# Nanobody interface notes: anhydro-N-acetylmuramic acid kinase

Target, anhydro-N-acetylmuramic acid kinase (bacterial; possibly one domain of it): MSGHGPLGERALPSMQLPLRLHELLPLRTPRLRLVELDLSHLSPLAAMLADPVVMRYFPRVMTKAESEQWLRRTIDRYRRHGTGLLAVLQDRDGTTAFLGDCGLQVRTFAGRAHLELGYHFTRAAWGRGYATEAAQACVTLALRHLAVSEVIALIRPENVPSIGVARRIGMSRAGCVLHSGLVHDVWRLTREACEALALQ

Starting binder, a nanobody, numbered straight along the chain: QVQLVESGGGLVQAGGSLRLSCAASGSISSDNLMGWYRQAPGKQRELVAAISSDGLTEYADSVKGRFTISRDNAKNTVYLQMNSLKPGDTAVYYCNLIQYDGVISKHYWGQGTQVTVSS

Predicted structure:
């Protein structure tokens, strides 16, 4: 599970994203619908981000006010970057279950911009392959339809479930970095690798 | 069960104002989101404005600065003050309530009220 803290970035050379994400939404998988987050998702989002088991690899849980701020920053990233974390929804019989968030965010480190996969899922959604399904759809969208050459994930080494997701979607470990004093493994998937997996 | 009753639609000239209201009744949680959507002929239903029980608001870009959403929690009633109306604001306006029960979000809709802005 990668970190999602807001990044205050100075004006640096960055990756140029060719398409706006919302022009390709909703993103649909066999069981899931991914859409931009908005205020209608705040209550279930805040409940998830307040759960210490969900947030165990993050510095701390969030209050509702902090989750609202996080939501508004996420919405601003759609405008500024054309991409960001998406609501992961499952529809049935006139109701909608909020399963979590998943998507790609622009992150800068070592003077270079990267497109980073991140996600959170509610406990009720665990163990059903939803993280893999959502993450696969997001990285495929970026690599095949947004003309990006690679995506990364920053995963704490002890976060075995997130490493499992990275491996199942075809990412490879490509090194490590320090972020906020903590070691994170860098996982990477290139367009070429993604295309090779689709032929199998 | 939740019922939503809208009022306040009508015909108005461009530049004019209207105020919509929507009263909710039934099994309403204290933590809910109320708002307004609109649908013009041949177009998809779109969000206009929403307001949470805590007073957090969201507006479509096309209405910011012209429309104001407010609510009276004691009456479970939401209001939309629409100023500087344009012909492009012509649509059926639907009241919406969303409440989260800890597992599922449920959506409830009113019957709609017509707003027509003449040039």
């Amino acid at each position: 599970m990668s970190g999602h803290g807001p990044l205050g970035e100075r004006a640096l050379p960055s990756m140029q994203l060719p398409l706006r994400l919302h022009e390709l939404l909703p993103l649909r998988t066999p069981r899931l619908r991914l859409v931009e987050l908005d205020l209608s998702h705040l209550s279930p989002l805040a409940a998830m981000l307040a759960d210490p088991v969900v947030m165990r690899y993050f510095p701390r849980v969030m209050t509702k006010a902090e989750s609202e701020q996080w939501l508004r920053r996420t919405i601003d990233r759609y405008r500024r970057h054309g991409t960001g974390l998406l609501a992961v929804l499952q529809d049935r019989d006139g109701t909608t279950a909020f399963l979590g968030d998943c998507g790609l965010q622009v992150r800068t480190f070592a003077g270079r911009a990267h497109l980073e996969l991140g996600y959170h899922f509610t406990r009720a959604a665990w163990g059903r392959g939803y993280a893999t399904e959502a993450a696969q759809a997001c990285v495929t969208l970026a690599l095949r339809h947004l003309a990006v050459s690679e995506v990364i994930a920053l995963i704490r080494p002890e976060n075995v479930p997130s490493i499992g997701v990275a491996r199942r979607i075809g990412m490879s470990r490509a090194g490590c970095v320090l972020h906020s004093g903590l070691v994170h493994d860098v996982w990477r998937l290139t367009r070429e690798a993604c295309e090779a997996l689709a032929l199998q | 069960q939740v019922q939503l009753v809208e009022s306040g639609g009508g015909l108005v000239q461009a530049g004019g104002s209207l105020r919509l209201s929507c009263a909710a009744s039934g099994s309403i949680s204290s933590d809910n989101l109320m708002g307004w959507y609109r649908q013009a002929p041949g177009k998809q239903r779109e969000l206009v404005a929403a307001i949470s029980s805590d007073g957090l608001t969201e507006y479509a870009d096309s209405v910011k600065g012209r429309f104001t959403i407010s609510r009276d929690n004691a009456k479970n009633t939401v209001y939309l003050q629409m100023n500087s109306l344009k012909p492009g604001d012509t649509a059926v306006y639907y009241c919406n309530l969303i409440q989260y029960d800890g597992v599922i979000s449920k959506h409830y809709w009113g019957q709609g009220t017509q707003v027509t802005v003449s040039s």

No laboratory binding data enter this page: the structures and the outcomes alike are computed.

## CDR1, CDR2 and CDR3 around L39 and S40

**Trial 1.** The mutation is A50→Y, at the start of the binder's CDR2. A50 is a small residue that only grazes the target's L39, on a helix. Tyrosine brings a large aromatic ring with a polar tip to the same spot. The modelled interaction gets much weaker, and the working design keeps A50. With Y50 the prediction no longer settles on one way of docking, so no new contacts can be read. The likely problem is size: a ring has to fit where a single methyl group sat close to the target.

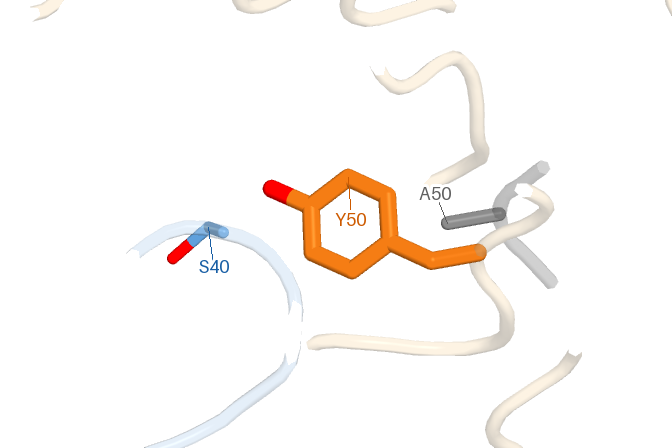
Close-up of A50→Y near the target's S40, with the old side chain in gray, the new one in orange and the target in blue. These views use one predicted model apiece and draw its polar contacts as dashes; the text follows the consensus of the predictions, so the two can differ.

**Trial 2.** Here the mutation is L33→V, in CDR1. L33 lies against the target's L39 and S40, giving the binder a greasy contact with that helix. Valine is also greasy, but shorter. The calculation strongly disfavors the change, and L33 stays. The docked arrangement becomes uncertain, so the fate of the L39 contact is unknown. A plausible reason is that valine is too short to fill the space leucine occupies, though so large an effect is more than the contacts alone would suggest.

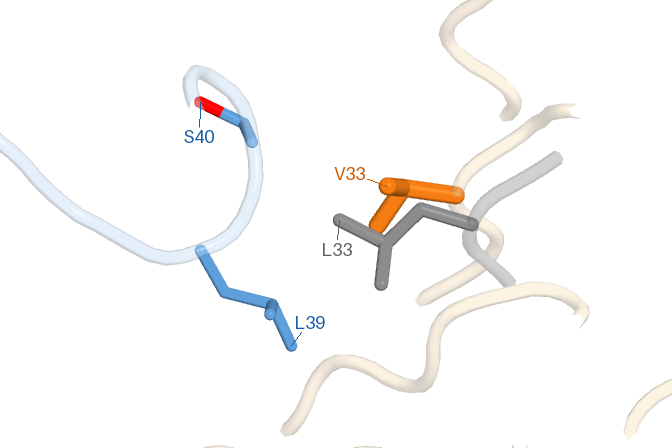
Close-up of L33→V beside the target's L39 and S40.

**Trial 3.** The mutation is E58→K, at the end of CDR2. E58 does several things at once: it lies along the target's L39, its side chain hydrogen-bonds to the L39 backbone, and its negative charge sits near another negative charge, the target's D38. Lysine reverses the binder's charge at this point. The result is a much weaker modelled interaction, so E58 remains in the working design. No dependable docked arrangement emerges for K58. Opposite charges should attract, so the pairing with D38 would by itself have spoken for lysine; the contacts don't explain why the prediction goes the other way.

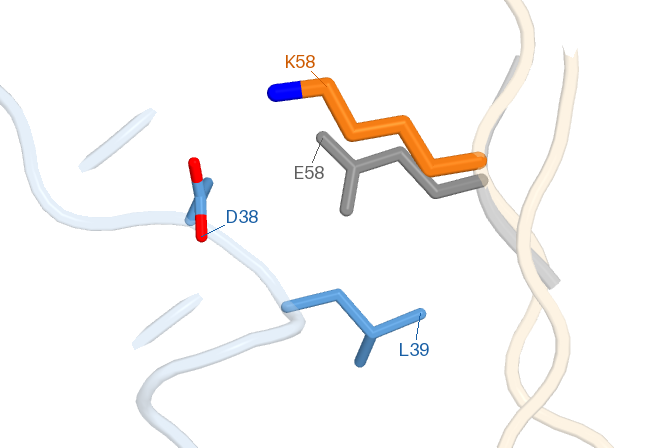
Close-up of E58→K beside the target's D38 and L39.

**Trial 4.** I98→S changes a residue in the binder's CDR3. I98 has only a light contact with the target's S40. Serine is smaller and polar, replacing a branched greasy side chain. This mutation is strongly disfavored by the calculation, and I98 is retained. Again the model gives no trustworthy placement of the binder. The loss of greasy bulk may matter here, but the light contact with S40 is too little to account for the size of the drop.

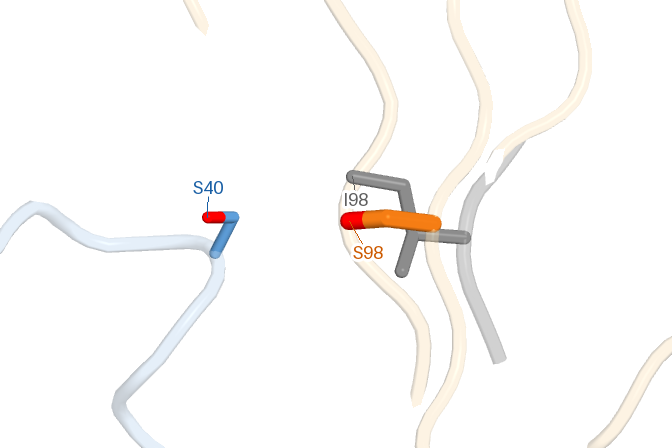
Close-up of I98→S near the target's S40.

## CDR3 and CDR1 facing S43, P44 and K64

**Trial 5.** The mutation is Y100→R, in CDR3. Y100 rests its aromatic ring on the target's S43, P44 and A47. Arginine is long and flexible, and carries a positive charge in place of the ring. The modelled interaction gets weaker, a plain loss, though not as severe as in the trials above. The working design keeps Y100. The docked position of the variant is uncertain, so its contacts are not known. The probable reason is that a flat aromatic ring suits a surface containing proline and alanine better than a charged, mobile chain does.

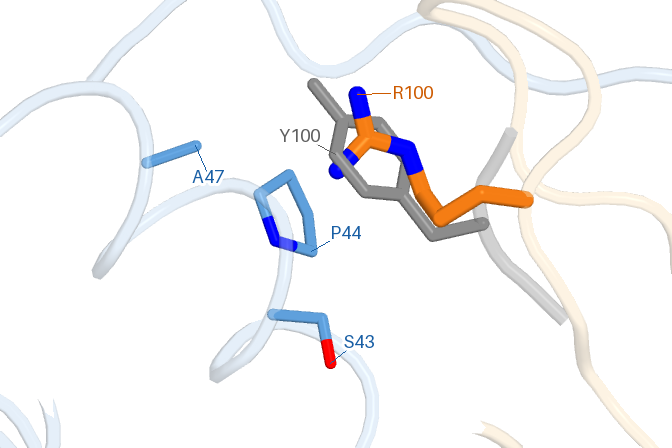
Close-up of Y100→R near the target's S43, P44 and A47, with the variant laid onto the earlier design's pose.

**Trial 6.** D31→Y is a mutation in CDR1. D31 hydrogen-bonds to the target's S43 and forms a salt bridge with the target's K64. Tyrosine can still form hydrogen bonds, but it has no negative charge and is much bulkier. The calculation puts the variant far below the working design, and D31 stays. There is no reliable docked arrangement from which to read Y31's contacts. Losing the negative charge opposite K64 is the likeliest cost, with the added bulk a possible second one.

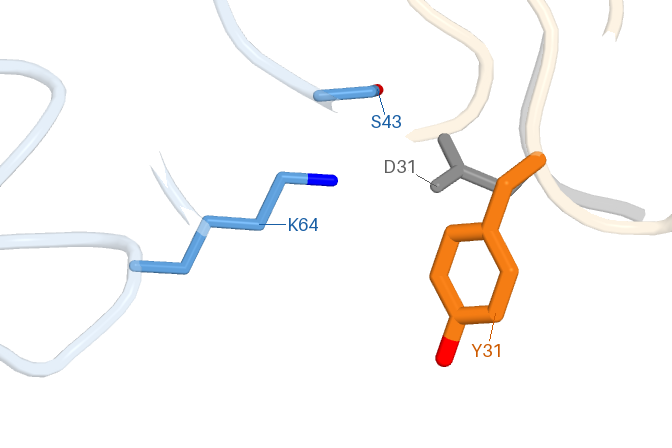
Close-up of D31→Y near the target's S43 and K64, with the variant laid onto the earlier design's pose.

## D38 and L39, then the strand at T95

**Trial 7.** The mutation is E58→Q, the same CDR2 position as in Trial 3. E58 lies on L39, hydrogen-bonds through its side chain to the L39 backbone, and places its negative charge near the target's D38. Glutamine has nearly the same shape and length, but no charge. The modelled interaction gets stronger, and Q58 enters the working design. Q58 keeps both the contact with L39 and the hydrogen bond to its backbone, and now also lies against D38. Elsewhere, D31 loses its hydrogen bond to S43. The gain probably comes from removing the repulsion between two negative charges while keeping a side chain that can still hydrogen-bond.

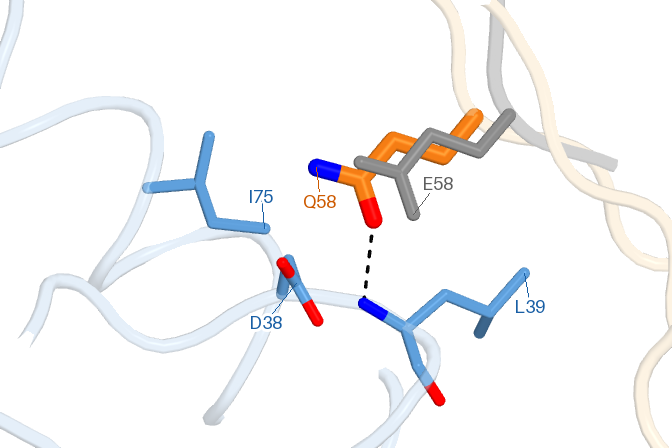
Close-up of E58→Q beside the target's D38, L39 and I75.

**Trial 8.** K106→R sits near the end of CDR3. K106 lies against T95, on a strand of the target. Arginine keeps the positive charge but ends in a wider, flat group. The calculation favors the mutation, and R106 joins Q58 in the working design. R106 lies against T95 just as the lysine did, so the listed contacts do not account for the improvement. Arginine's larger end group may simply cover the surface better, but that is only a guess.

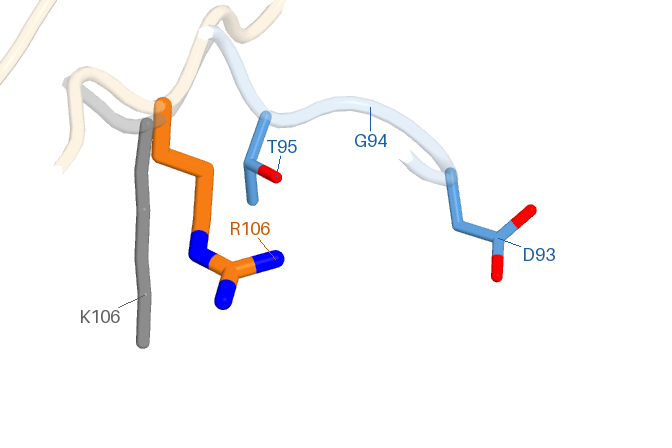
Close-up of K106→R near the target's D93, G94 and T95.

## CDR2 over L39 and E68

**Trial 9.** The mutation is L56→E, in CDR2. L56 sits between two target helices, touching L39 on one and E68 on the other. Glutamate swaps a greasy side chain for a negatively charged one. The modelled interaction becomes much weaker, and L56 is kept. The model finds no settled arrangement for E56. The likely reason is twofold: the greasy partner for L39 is gone, and a negative charge now belongs to a position next to the target's own negative E68.

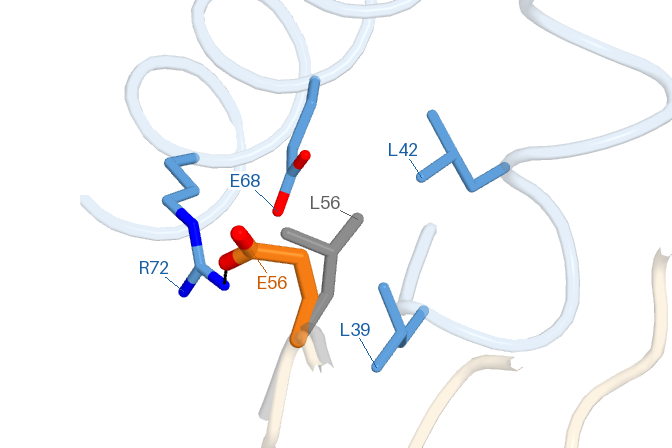
Close-up of L56→E near the target's L39, L42, E68 and R72.

**Trial 10.** Q58→F returns to position 58, where the working design now has glutamine. Q58 touches D38 and L39, and its side chain hydrogen-bonds to the L39 backbone. Phenylalanine offers a large greasy ring instead. The calculation disfavors this strongly, and Q58 stays. The predicted docking is lost, so no contacts for F58 can be trusted. Phenylalanine's side chain cannot make the hydrogen bond that glutamine makes to L39, which is a likely part of the cost.

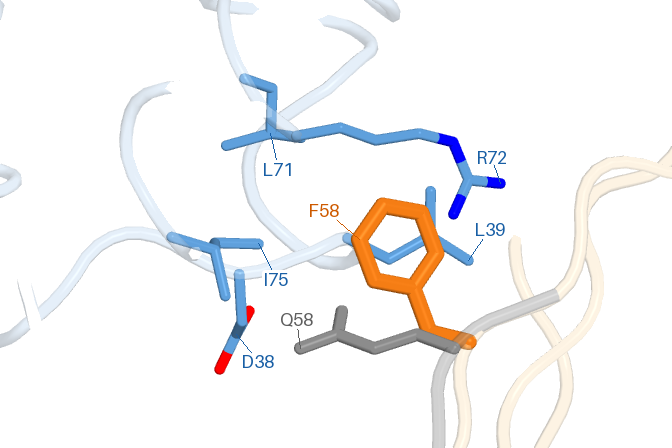
Close-up of Q58→F near the target's D38, L39, L71, R72 and I75.

**Trial 11.** The mutation is L56→P, again at the position that touches L39 and E68. Proline is still nonpolar, but it is compact and its ring stiffens the backbone. The outcome is a large drop in modelled interaction, and the working design holds on to L56. This time the docked arrangement can be read, and P56 still touches both L39 and E68. The contacts therefore don't explain the loss; a strained or reshaped CDR2 is a reasonable suspicion.

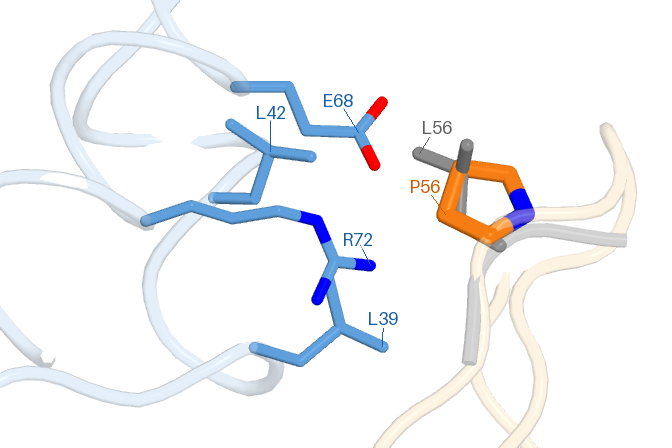
Close-up of L56→P near the target's L39, L42, E68 and R72.

## D31 by S43 and K64, and T57 by R72

**Trial 12.** D31→L takes up the CDR1 aspartate once more. In the working design at this stage, D31 has only slight contact with the target's S43 and K64, less than it had in the starting model. Leucine is similar in length but greasy and uncharged. The modelled interaction gets weaker, and D31 is kept. L31 has no lasting contact with the target. As with tyrosine at this position, the likely loss is the negative charge near K64, even though the contact being given up is slight here.

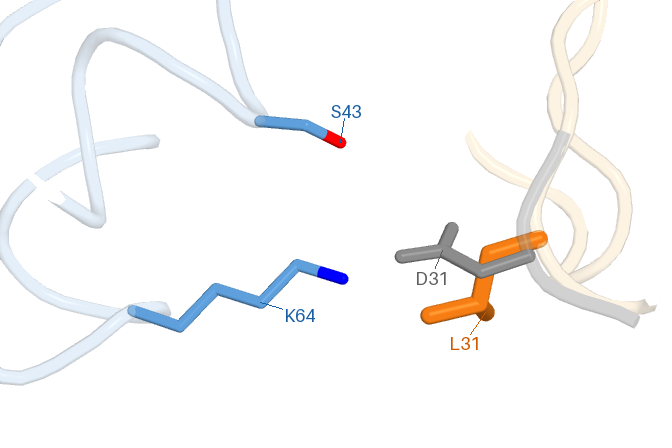
Close-up of D31→L near the target's S43 and K64.

**Trial 13.** The mutation is T57→A, in CDR2 between L56 and Q58. In the working design, the backbone of T57 hydrogen-bonds to the target's R72, on a helix. Alanine removes the polar part of the side chain. The calculation disfavors the change, a plain loss, and T57 remains. A57 no longer has the hydrogen bond to R72 and only skims L39. Since the bond comes from the backbone, the side chain's part must be indirect; perhaps a polar group helps this stretch of CDR2 hold its shape.

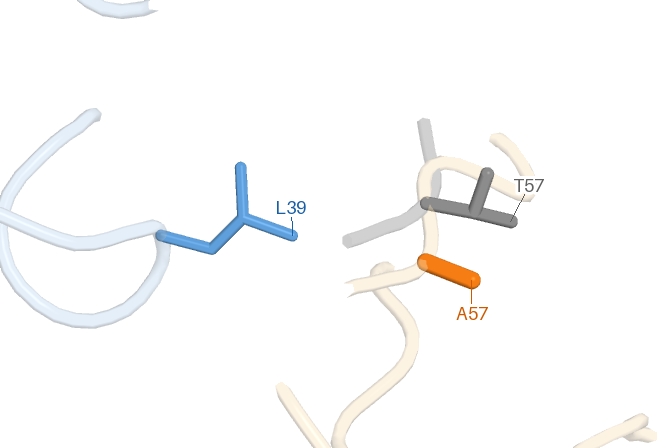
Close-up of T57→A near the target's L39.

**Trial 14.** T57→D tests another side chain at the same position, whose backbone bonds to R72. Aspartate is polar like threonine, but carries a negative charge. The modelled interaction is essentially unchanged, and the working design keeps T57. D57 preserves the backbone hydrogen bond to R72, which fits the level result. The extra negative charge near a positive arginine brings no visible benefit.

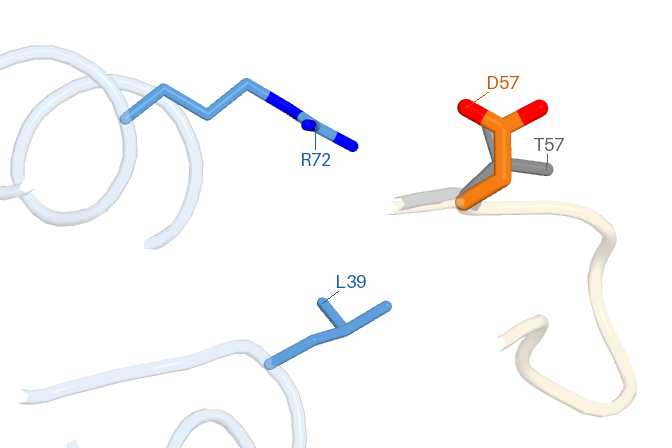
Close-up of T57→D near the target's L39 and R72.

## CDR3 along F98, with T57 revisited

**Trial 15.** The mutation is V103→G, in CDR3. V103 has no lasting contact with the target, although its neighbor I104 touches the strand at T95 and A97. Glycine removes the side chain altogether. The modelled interaction gets stronger, and G103 joins Q58 and R106 in the working design. The backbone of G103 now hydrogen-bonds to the backbone of the target's F98. Other residues gain too: D31 recovers its hydrogen bond to S43, while Y100 touches S40 and its side chain hydrogen-bonds to the S40 backbone. Valine's side chain was doing little at the surface, so the likely gain is in how the loop settles against the target.

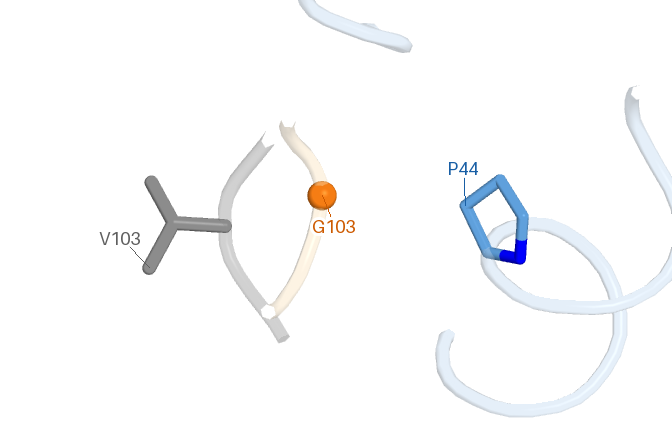
Close-up of V103→G near the target's P44.

**Trial 16.** T57→S is a small mutation in CDR2. T57 still makes its backbone hydrogen bond to R72. Serine keeps the hydroxyl group and drops one methyl. The calculation sees no real difference, and T57 stays. S57 makes the same bond to R72. The threonine methyl thus seems to matter little, in keeping with a preference for any small polar side chain here.

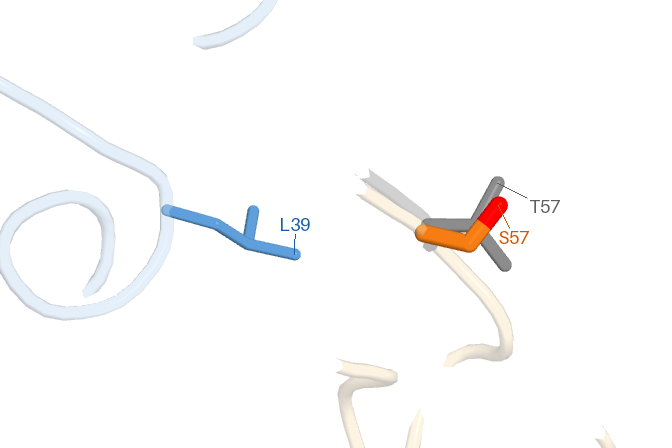
Close-up of T57→S near the target's L39.

**Trial 17.** The mutation is G103→T, at the CDR3 position whose backbone pairs with F98. Threonine adds a small, branched, polar side chain. The outcome is level with the working design, which keeps G103. T103 retains the backbone bond to F98 and also touches the target's T122. That extra contact earns nothing in the prediction. A bare glycine is evidently not essential, and the shared feature of the two versions is the backbone bond.

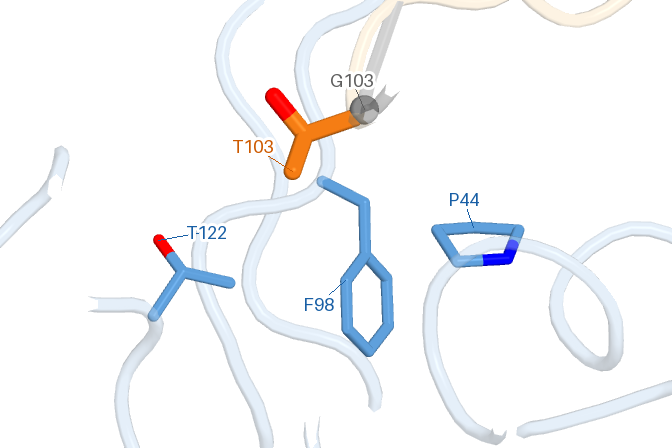
Close-up of G103→T near the target's P44, F98 and T122.

**Trial 18.** G102→L lies next door in CDR3. G102 only brushes the target's P44. Leucine puts a sizeable greasy side chain where there was none. The modelled interaction gets weaker, and G102 is retained. L102 finds no steady partner on the target. Glycine's freedom of backbone shape is probably useful at this bend, or leucine's bulk is unwelcome; the contacts cannot separate the two.

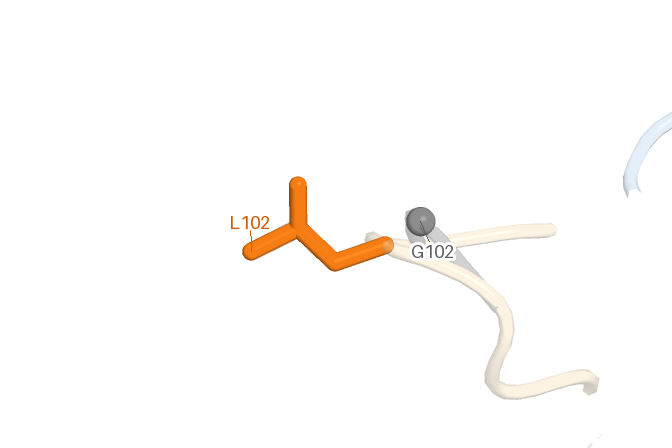
Close-up of G102→L, with no target residue close enough to be drawn.

## The final design

The best design overall is the working design with E58→Q/K106→R/V103→G, and its modelled interaction is much stronger than that of the starting binder: QVQLVESGGGLVQAGGSLRLSCAASGSISSDNLMGWYRQAPGKQRELVAAISSDGLTQYADSVKGRFTISRDNAKNTVYLQMNSLKPGDTAVYYCNLIQYDGGISRHYWGQGTQVTVSS

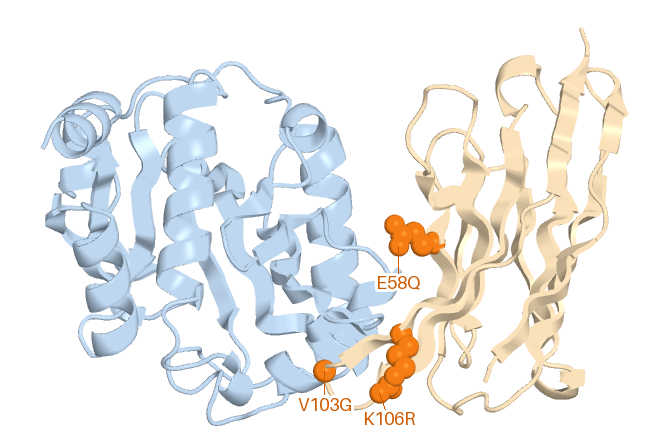
The whole final complex, with the target in pale blue, the binder in pale orange and the side chains that differ from the start as orange spheres.

## What this target wants from a binder

The predictions favor a greasy core over the target's L39 and S40. Leucine serves best among the side chains tried at positions 33 and 56, isoleucine is preferred to serine at 98, and position 50 should stay small. Beside that core, position 58 wants an uncharged polar side chain that reaches the L39 backbone: glutamine does better than glutamate, while lysine and phenylalanine both do badly.

Around S43, P44 and K64, the calculation prefers an aromatic ring at position 100 to an arginine, and a negative charge at 31 to either tyrosine or leucine. D31's contacts come and go between models, so its exact role is less certain than its preference. D54 also forms a salt bridge with the target's K64, but no mutation tests it.

Along the target's strand, backbone pairing matters as much as side chains. G103 pairs with F98 and S105 with T96, while I104 covers T95 and A97. Glycine and threonine are equally good at 103, and glycine is better than valine. Position 102 is best left as glycine, and at 106 arginine is favored over lysine for reasons the contacts don't reveal. At 57, threonine, serine and aspartate are interchangeable, whereas alanine costs both the bond to R72 and some predicted strength.

The things to avoid are a negative charge facing D38 or E68, a bulky side chain at 50 or 102, and proline at 56, where keeping the same contacts does not rescue the design.